# A two-helix binder on the calmin CH domain

The target is the calponin-homology (CH) domain of human calmin, and the starting design is a minibinder of 73 residues.

Target: NVQKRTFTRWINLHLEKCNPPLEVKDLFVDIQDGKILMALLEVLSGRNLLHEYKSSSHRIFRLNNIAKALKFLEDSNVKLVSIDAAEIADGNPSLVLGLIWNIILFFQ

Starting design: QPLSPEELRLLEEIMEYMLPFLRDFRREHPDLPEVYRVKKREARRFFRRLYDKYRDSDPRAARLFRRKLRALD

The two are predicted to dock like this:
Amino acid sequence: NVQKRTFTRWINLHLEKCNPPLEVKDLFVDIQDGKILMALLEVLSGRNLLHEYKSSSHRIFRLNNIAKALKFLEDSNVKLVSIDAAEIADGNPSLVLGLIWNIILFFQ
Amino acid sequence: QPLSPEELRLLEEIMEYMLPFLRDFRREHPDLPEVYRVKKREARRFFRRLYDKYRDSDPRAARLFRRKLRALD
Repeated sequence: NVQKRTFTRWINLHLEKCNPPLEVKDLFVDIQDGKILMALLEVLSGRNLLHEYKSSSHRIFRLNNIAKALKFLEDSNVKLVSIDAAEIADGNPSLVLGLIWNIILFFQ
Repeated sequence: QPLSPEELRLLEEIMEYMLPFLRDFRREHPDLPEVYRVKKREARRFFRRLYDKYRDSDPRAARLFRRKLRALD
């Protein structure tokens, strides 16, 4: 999918700025734990966010990581119509792509 | 600051995707004119913001963005 590839490259361009650098290899899988989102938003905004990330295979932590990123976006006046943390945690392609699109529109 | 060549290429790809996407959406969903109008407005706002952001710091990139903005009309 062209949209998935282009958005992945856009995200990775910004994630290169992380220390240590991060890389998305499969967007719909790699976004599920919330780390990519928190790191991306930290780079784009210049505000601390990744320190709130909790590493765990348990779904409730992944949901909490994503929810913090979504709240950060809403606090930044990014309109997030009907984007549920659960859908991002499940890697729903259309909802993940829509979320990234809104981030590009606001921050770029 | 001017855009890096990689940033400019990715932005061009994004903009090139949006124009045919809007045309295809309008053709495939003539029953959803309000959704089409919202999507078109979002695209126009994005292209305009890119033009405004880079008009002084990267005039060559800004001219490209202006051409894409005009293509939305």

All structures and outcomes described here are computed predictions, not measurements.

The binder meets the target with two helices. On the first, E7 and L10 lie against target L13, E13 forms a salt bridge with target R9, and Y17 hydrogen-bonds to target Q3. Binder I14 rests on target T6, W101 and I104, and M18 on target W101. From the second helix, F46, R49 and L50 reach the target's C-terminal end.

Each step changes the binder and is compared with the reference, the best design so far.

## 1. L3Y+E7V+L10D+L11S

Binder L3 grazes target Q108 and L11 rests against it. E7 contacts target L13, and L10 covers target R9 and L13.

Carrying these changes, the binder is predicted to bind far worse than the reference, and no reliable pose emerges. Replacing two interface leucines with small polar residues probably sacrifices nonpolar contact. The starting design remains the reference.

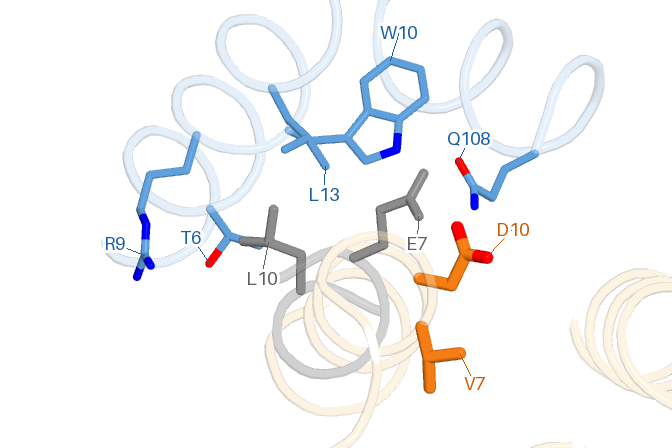
L10D and E7V, overlaid on the earlier pose near target R9, W10 and L13, with old side chains gray, new ones orange and target residues blue. Each close-up shows one of several predicted models, with close polar atoms joined by dashes; the text goes by what most predictions agree on, which may be fewer bonds.

## 2. E13L+R49Q

Binder E13 pairs with target R9, while R49 hydrogen-bonds to the backbone of target L105 and Q108.

My guess from the prediction is that E13L+R49Q weakens binding. The binder cannot be placed with confidence. Leucine cannot form a salt bridge and glutamine has less reach than arginine, so either change could be responsible. Neither is kept.

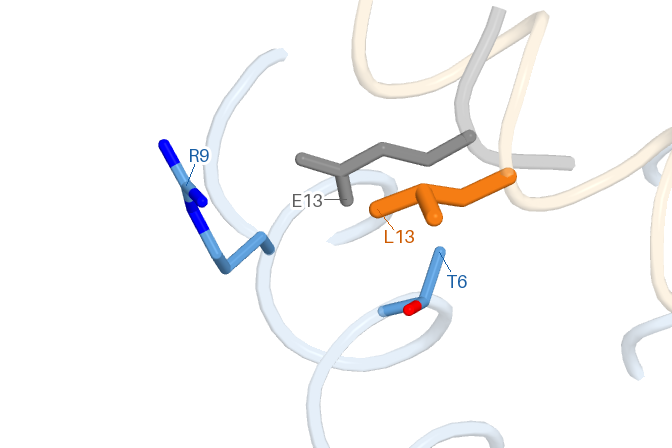
E13L beside target T6 and R9.

## 3. E6R+L10V+Y17V+L19V

Binder E6 only brushes target L13, L10 lies on target R9 and L13, and Y17 bonds to target Q3. L19 has no lasting contact.

Put simply, these changes make the modelled binder stick much more tightly. R6 lies along target L13 and forms a salt bridge with target E16. V10 adds target W10 to its contacts, V17 sits on target Q3 and T6, and V19 stays clear. Binder I14 trades target W101 for W10.

Charge pairing and a closer fit of the compact valines may both contribute. This design becomes the reference.

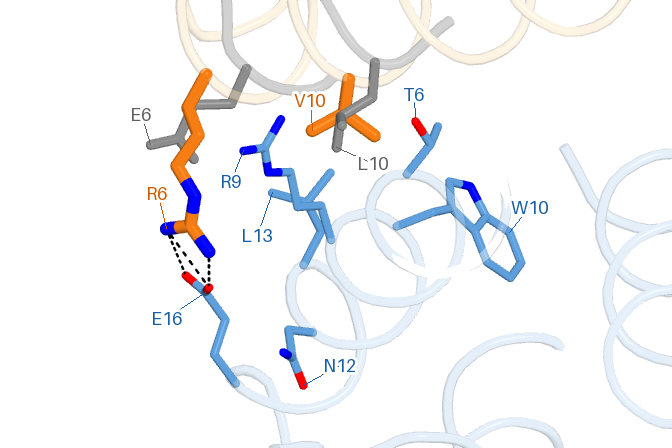
L10V and E6R near target R9, W10, L13 and E16.

## 4. E13R+F46L+L50F+Y54R

Binder E13 pairs with target R9, and F46 spans target I104, L105 and Q108. L50 skims target Q108, and Y54 makes no stable contact.

With these changes, the binder appears in the model to bind much less tightly, and its pose shifts. R13 rests on target T6, L46 on W101 and L105, and F50 on Q108, while R54 finds no partner. Exchanging a salt bridge for a positive charge near target R9 is a plausible cost. The reference stands.

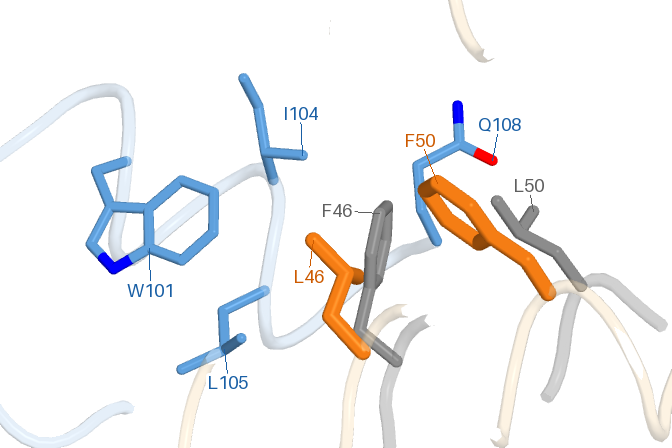
F46L and L50F against target W101, I104, L105 and Q108.

## 5. R6N+V10T+V17A+F46L

Binder R6 pairs with target E16, and V10 fits against target R9, W10 and L13. V17 covers target Q3 and T6, and F46 covers I104, L105 and Q108.

This combination is predicted to strongly disfavor complex formation. N6 loses the salt bridge, A17 loses contact, and L46 keeps only target L105. T10 retains valine's neighbors but brings a hydroxyl among them, and binder I14 leaves target I104. Several losses probably add up, and the changes are dropped.

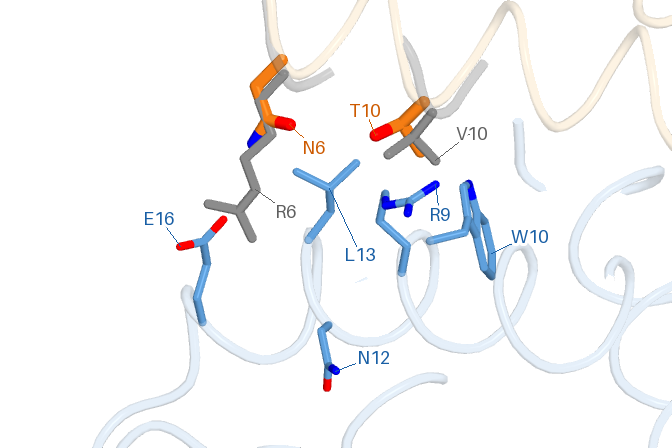
V10T and R6N near target R9, W10, L13 and E16.

## 6. R6L+V10I

Binder R6 touches target L13 and pairs with E16, while V10 meets target R9, W10 and L13.

Carrying R6L+V10I, the binder is expected to bind worse than the reference. The pose moves, and L6 only grazes target R9 and L13. I10 keeps all of valine's partners, which makes the missing salt bridge the likelier cause, though the added bulk may matter too. The reference is unchanged.

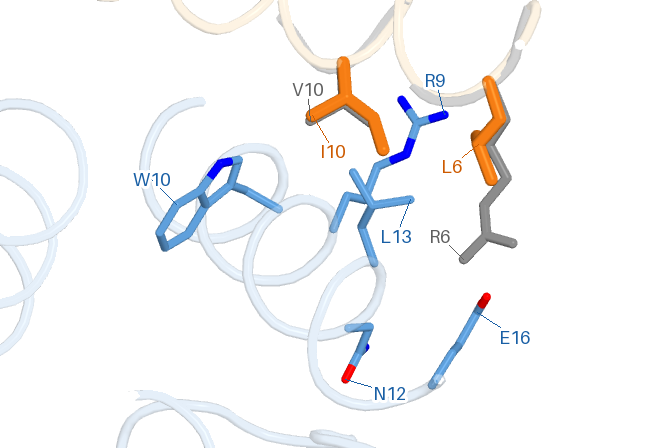
V10I and R6L beside target R9, W10, L13 and E16.

## 7. V10S+E13T+M18I

Binder V10 sits on target R9, W10 and L13, E13 pairs with target R9, and M18 leans on target W101.

My guess from the model is that these changes greatly weaken binding. S10 hardly reaches target W10 and L13, T13 touches target T6 without a salt bridge, and I18 stays on W101. Binder E7 and F46 also lose contacts. Binder F21 and L22 now reach target W101, but this apparently cannot compensate. The variant is set aside.

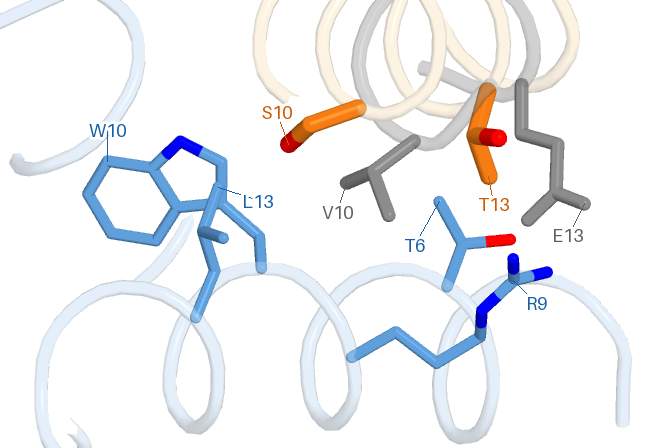
V10S and E13T near target T6, R9, W10 and L13.

## 8. R6F+V10Y

Binder R6 and V10 share target L13, with R6 also bridging to E16 and V10 meeting R9 and W10.

Put simply, R6F+V10Y is predicted to make the binder stick far less tightly. F6 has no stable partner, and Y10 keeps target W10 and L13 in a displaced pose. Binder M18 and F21 gain contacts, while E7 and I14 lose some. Tyrosine may be too large here, compounding the lost salt bridge. Neither change is kept.

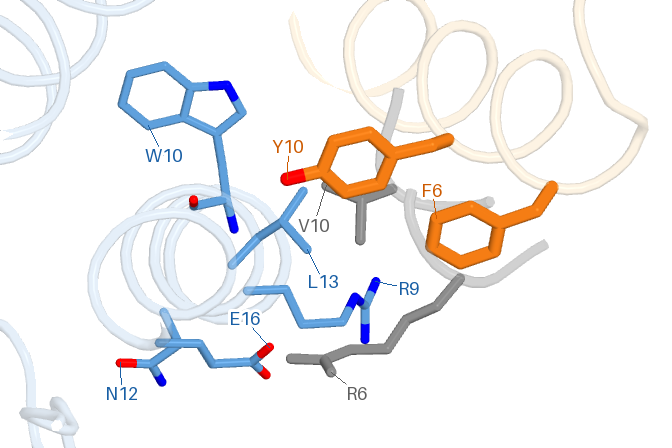
V10Y and R6F beside target R9, W10, L13 and E16.

## 9. R6K+E13R+I14T+R49K

Binder R6 and E13 pair with target E16 and R9, respectively. I14 contacts target T6, W10 and I104, and R49 bonds to the backbone of target L105 and Q108.

With these changes, the computed complex appears much weaker. K6 preserves its salt bridge, but R13 faces the like charge of target R9. T14 keeps only target I104, and K49 loses the backbone bonds. These losses probably outweigh new contacts from binder M18, F21 and L22. The reference stays.

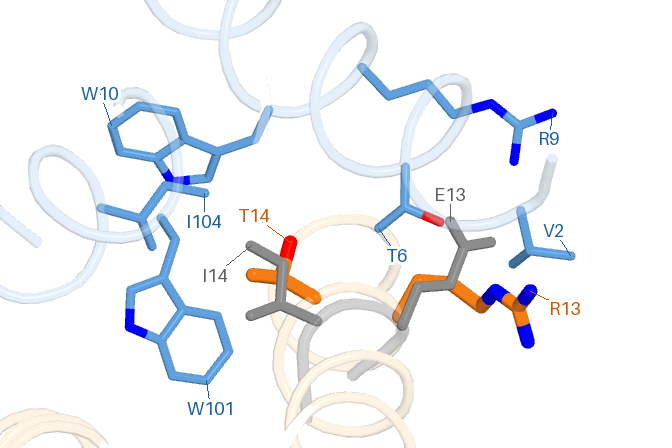
I14T and E13R near target T6, R9, W10 and I104.

## 10. V10A+V17Y+V19L

Binder V10 contacts target R9, W10 and L13, V17 contacts target Q3 and T6, and V19 has no regular partner. Two of the changes restore starting residues.

By prediction, this set likely disfavors complex formation by a wide margin. Y17 regains its hydrogen bond to target Q3, L19 stays clear, and A10 merely brushes target L13. Since R6 is still present, arginine there seems insufficient without suitable packing along the helix. All three valines are retained.

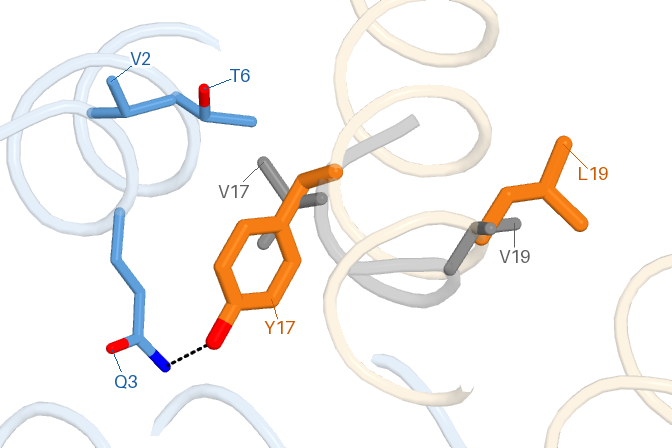
V17Y and V19L, with target V2, Q3 and T6.

## 11. R6M+E13H+I14Y+L50F

Binder R6 and E13 form salt bridges with target E16 and R9. I14 lies on target T6, W10 and I104, and L50 skims target Q108.

Carrying these changes, the binder is predicted to bind far worse, with no dependable pose. Both bridging residues are gone, and tyrosine may crowd the middle of the interface. The reference is unchanged.

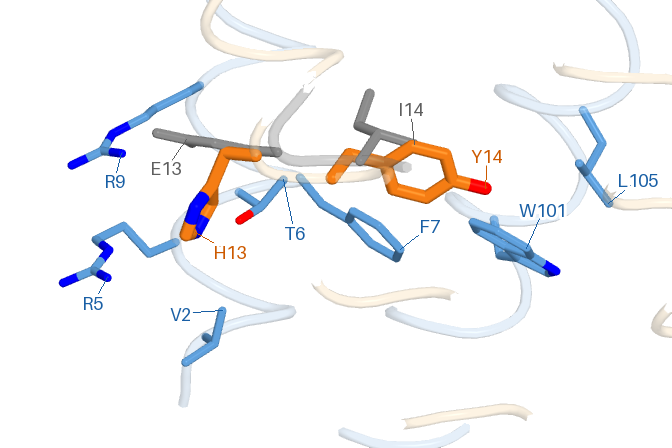
I14Y and E13H, overlaid on the earlier pose near target R5, T6, R9 and W101.

## 12. F21Q+V38S

Neither binder F21 nor V38 touches the target consistently.

My guess from the prediction is that F21Q+V38S strengthens binding. Q21 hydrogen-bonds to target Q3, while S38 remains out of contact. An amide suits this polar edge and may explain the gain, although an indirect effect of S38 is possible. The pair enters the reference.

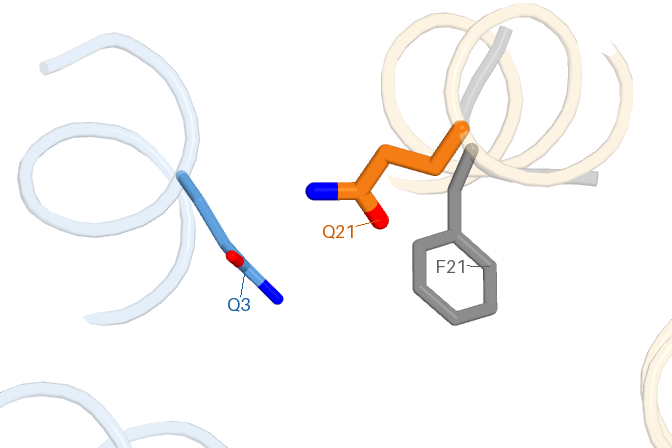
F21Q beside target Q3.

## 13. L11I+E13K+E42D+L50N

In the new reference, binder E13 pairs with both target R5 and R9. E42 hydrogen-bonds to target W101 and touches L105. L11 rests on target Q108, which L50 only skims.

Put simply, the binder is predicted to stick about as tightly as before. K13 loses both salt bridges and grazes target T6. However, D42 pairs with target K79 while still touching L105, N50 bonds to the backbone of target Q108, and I11 holds leucine's contact. Gains and losses may cancel, and the reference stays.

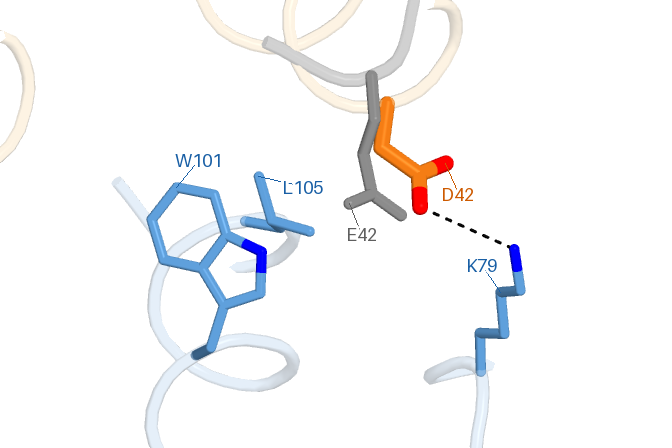
E42D near target K79, W101 and L105.

## 14. R9S+A43V

Binder R9 and A43 both lack a lasting contact with the target.

With R9S+A43V, the binder appears in the model to bind more tightly. S9 hydrogen-bonds to target R9, and V43 brushes target W101. Binder E13 adds a hydrogen bond to target T6, and M18 reaches target F7. Removing a positive charge near the target's arginine plausibly helps. Both changes carry forward.

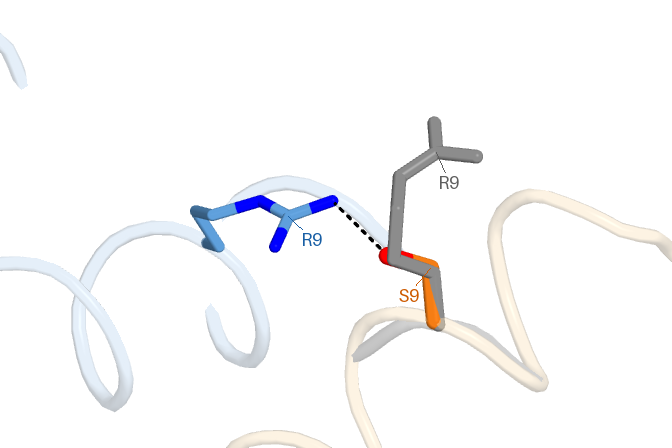
Binder R9S beside target R9.

## 15. E13Y+V43M

Binder E13 pairs with target R5 and R9 and hydrogen-bonds to T6. V43 lightly touches target W101.

E13Y+V43M is predicted to disfavor complex formation. Y13 lies on target V2 and T6 without those polar bonds, and binder S9 loses its bond to target R9. M43 still only grazes target W101. Added packing, including by binder M18 and L50, seems a poor substitute for the polar network. The reference stands.

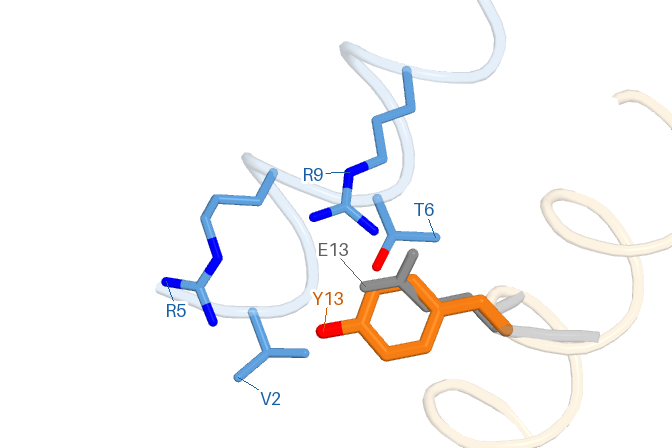
E13Y among target V2, R5, T6 and R9.

## 16. I14V+E42D+F46L

Binder I14 now rests on target T6 and W10, E42 on target L105, and F46 on target W101, I104, L105 and Q108.

Carrying these changes, the binder is predicted to bind better than the reference. V14 keeps isoleucine's partners, D42 pairs with target K79, and L46 contacts target L105 and Q108. Binder M18 moves from target F7 onto I104 and L105, Q21 settles on target W101, and S9 loses its hydrogen bond.

The new salt bridge and repacking around smaller side chains may both help. F46L also appeared in steps 4 and 5, so its value cannot be separated from its companions. All three changes are kept.

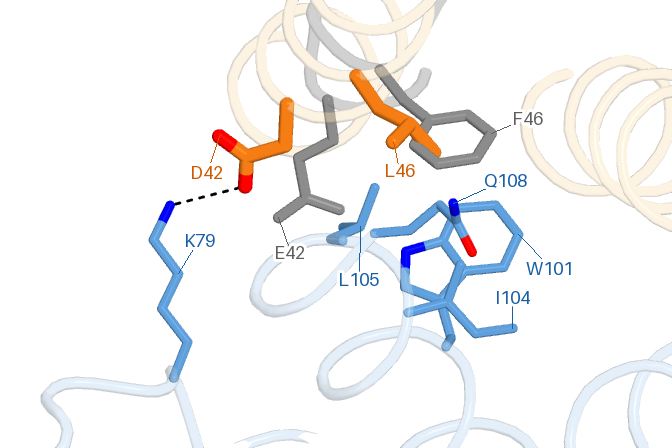
F46L and E42D near target K79, W101, L105 and Q108.

## What this target wants from a binder

The design from step 16 is the best overall, with a confidently modelled interface and much stronger predicted binding than the start.

Final design: QPLSPRELSVLEEVMEVMVPQLRDFRREHPDLPEVYRSKKRDVRRLFRRLYDKYRDSDPRAARLFRRKLRALD

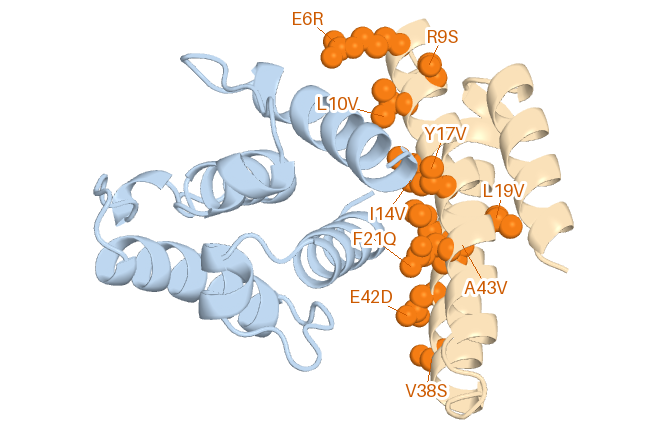
The final complex, with the target pale blue, the binder pale orange and side chains that differ from the start as orange spheres.

The predictions favor compact nonpolar residues along the binder's first helix. V10 meets target R9, W10 and L13, V14 meets T6 and W10, and V17 meets V2, Q3 and T6. Binder M18, Q21, V43 and L46 cover the target patch formed by W101, I104 and L105, while E7 rests on target L13 and L11 on Q108.

Around this core they favor matched charges: arginine at binder position 6 for target E16, glutamate at 13 for target R5 and R9, and aspartate at 42 for target K79. Binder R49 supplies hydrogen bonds to the backbone of target L105 and Q108.

They argue against polar, very small or aromatic residues at binder position 10, threonine or tyrosine at 14, uncharged residues at 6 and 13, and positive charge near target R9 unless other contacts offset it. Because every step combines changes, these preferences are inferred from patterns across the designs.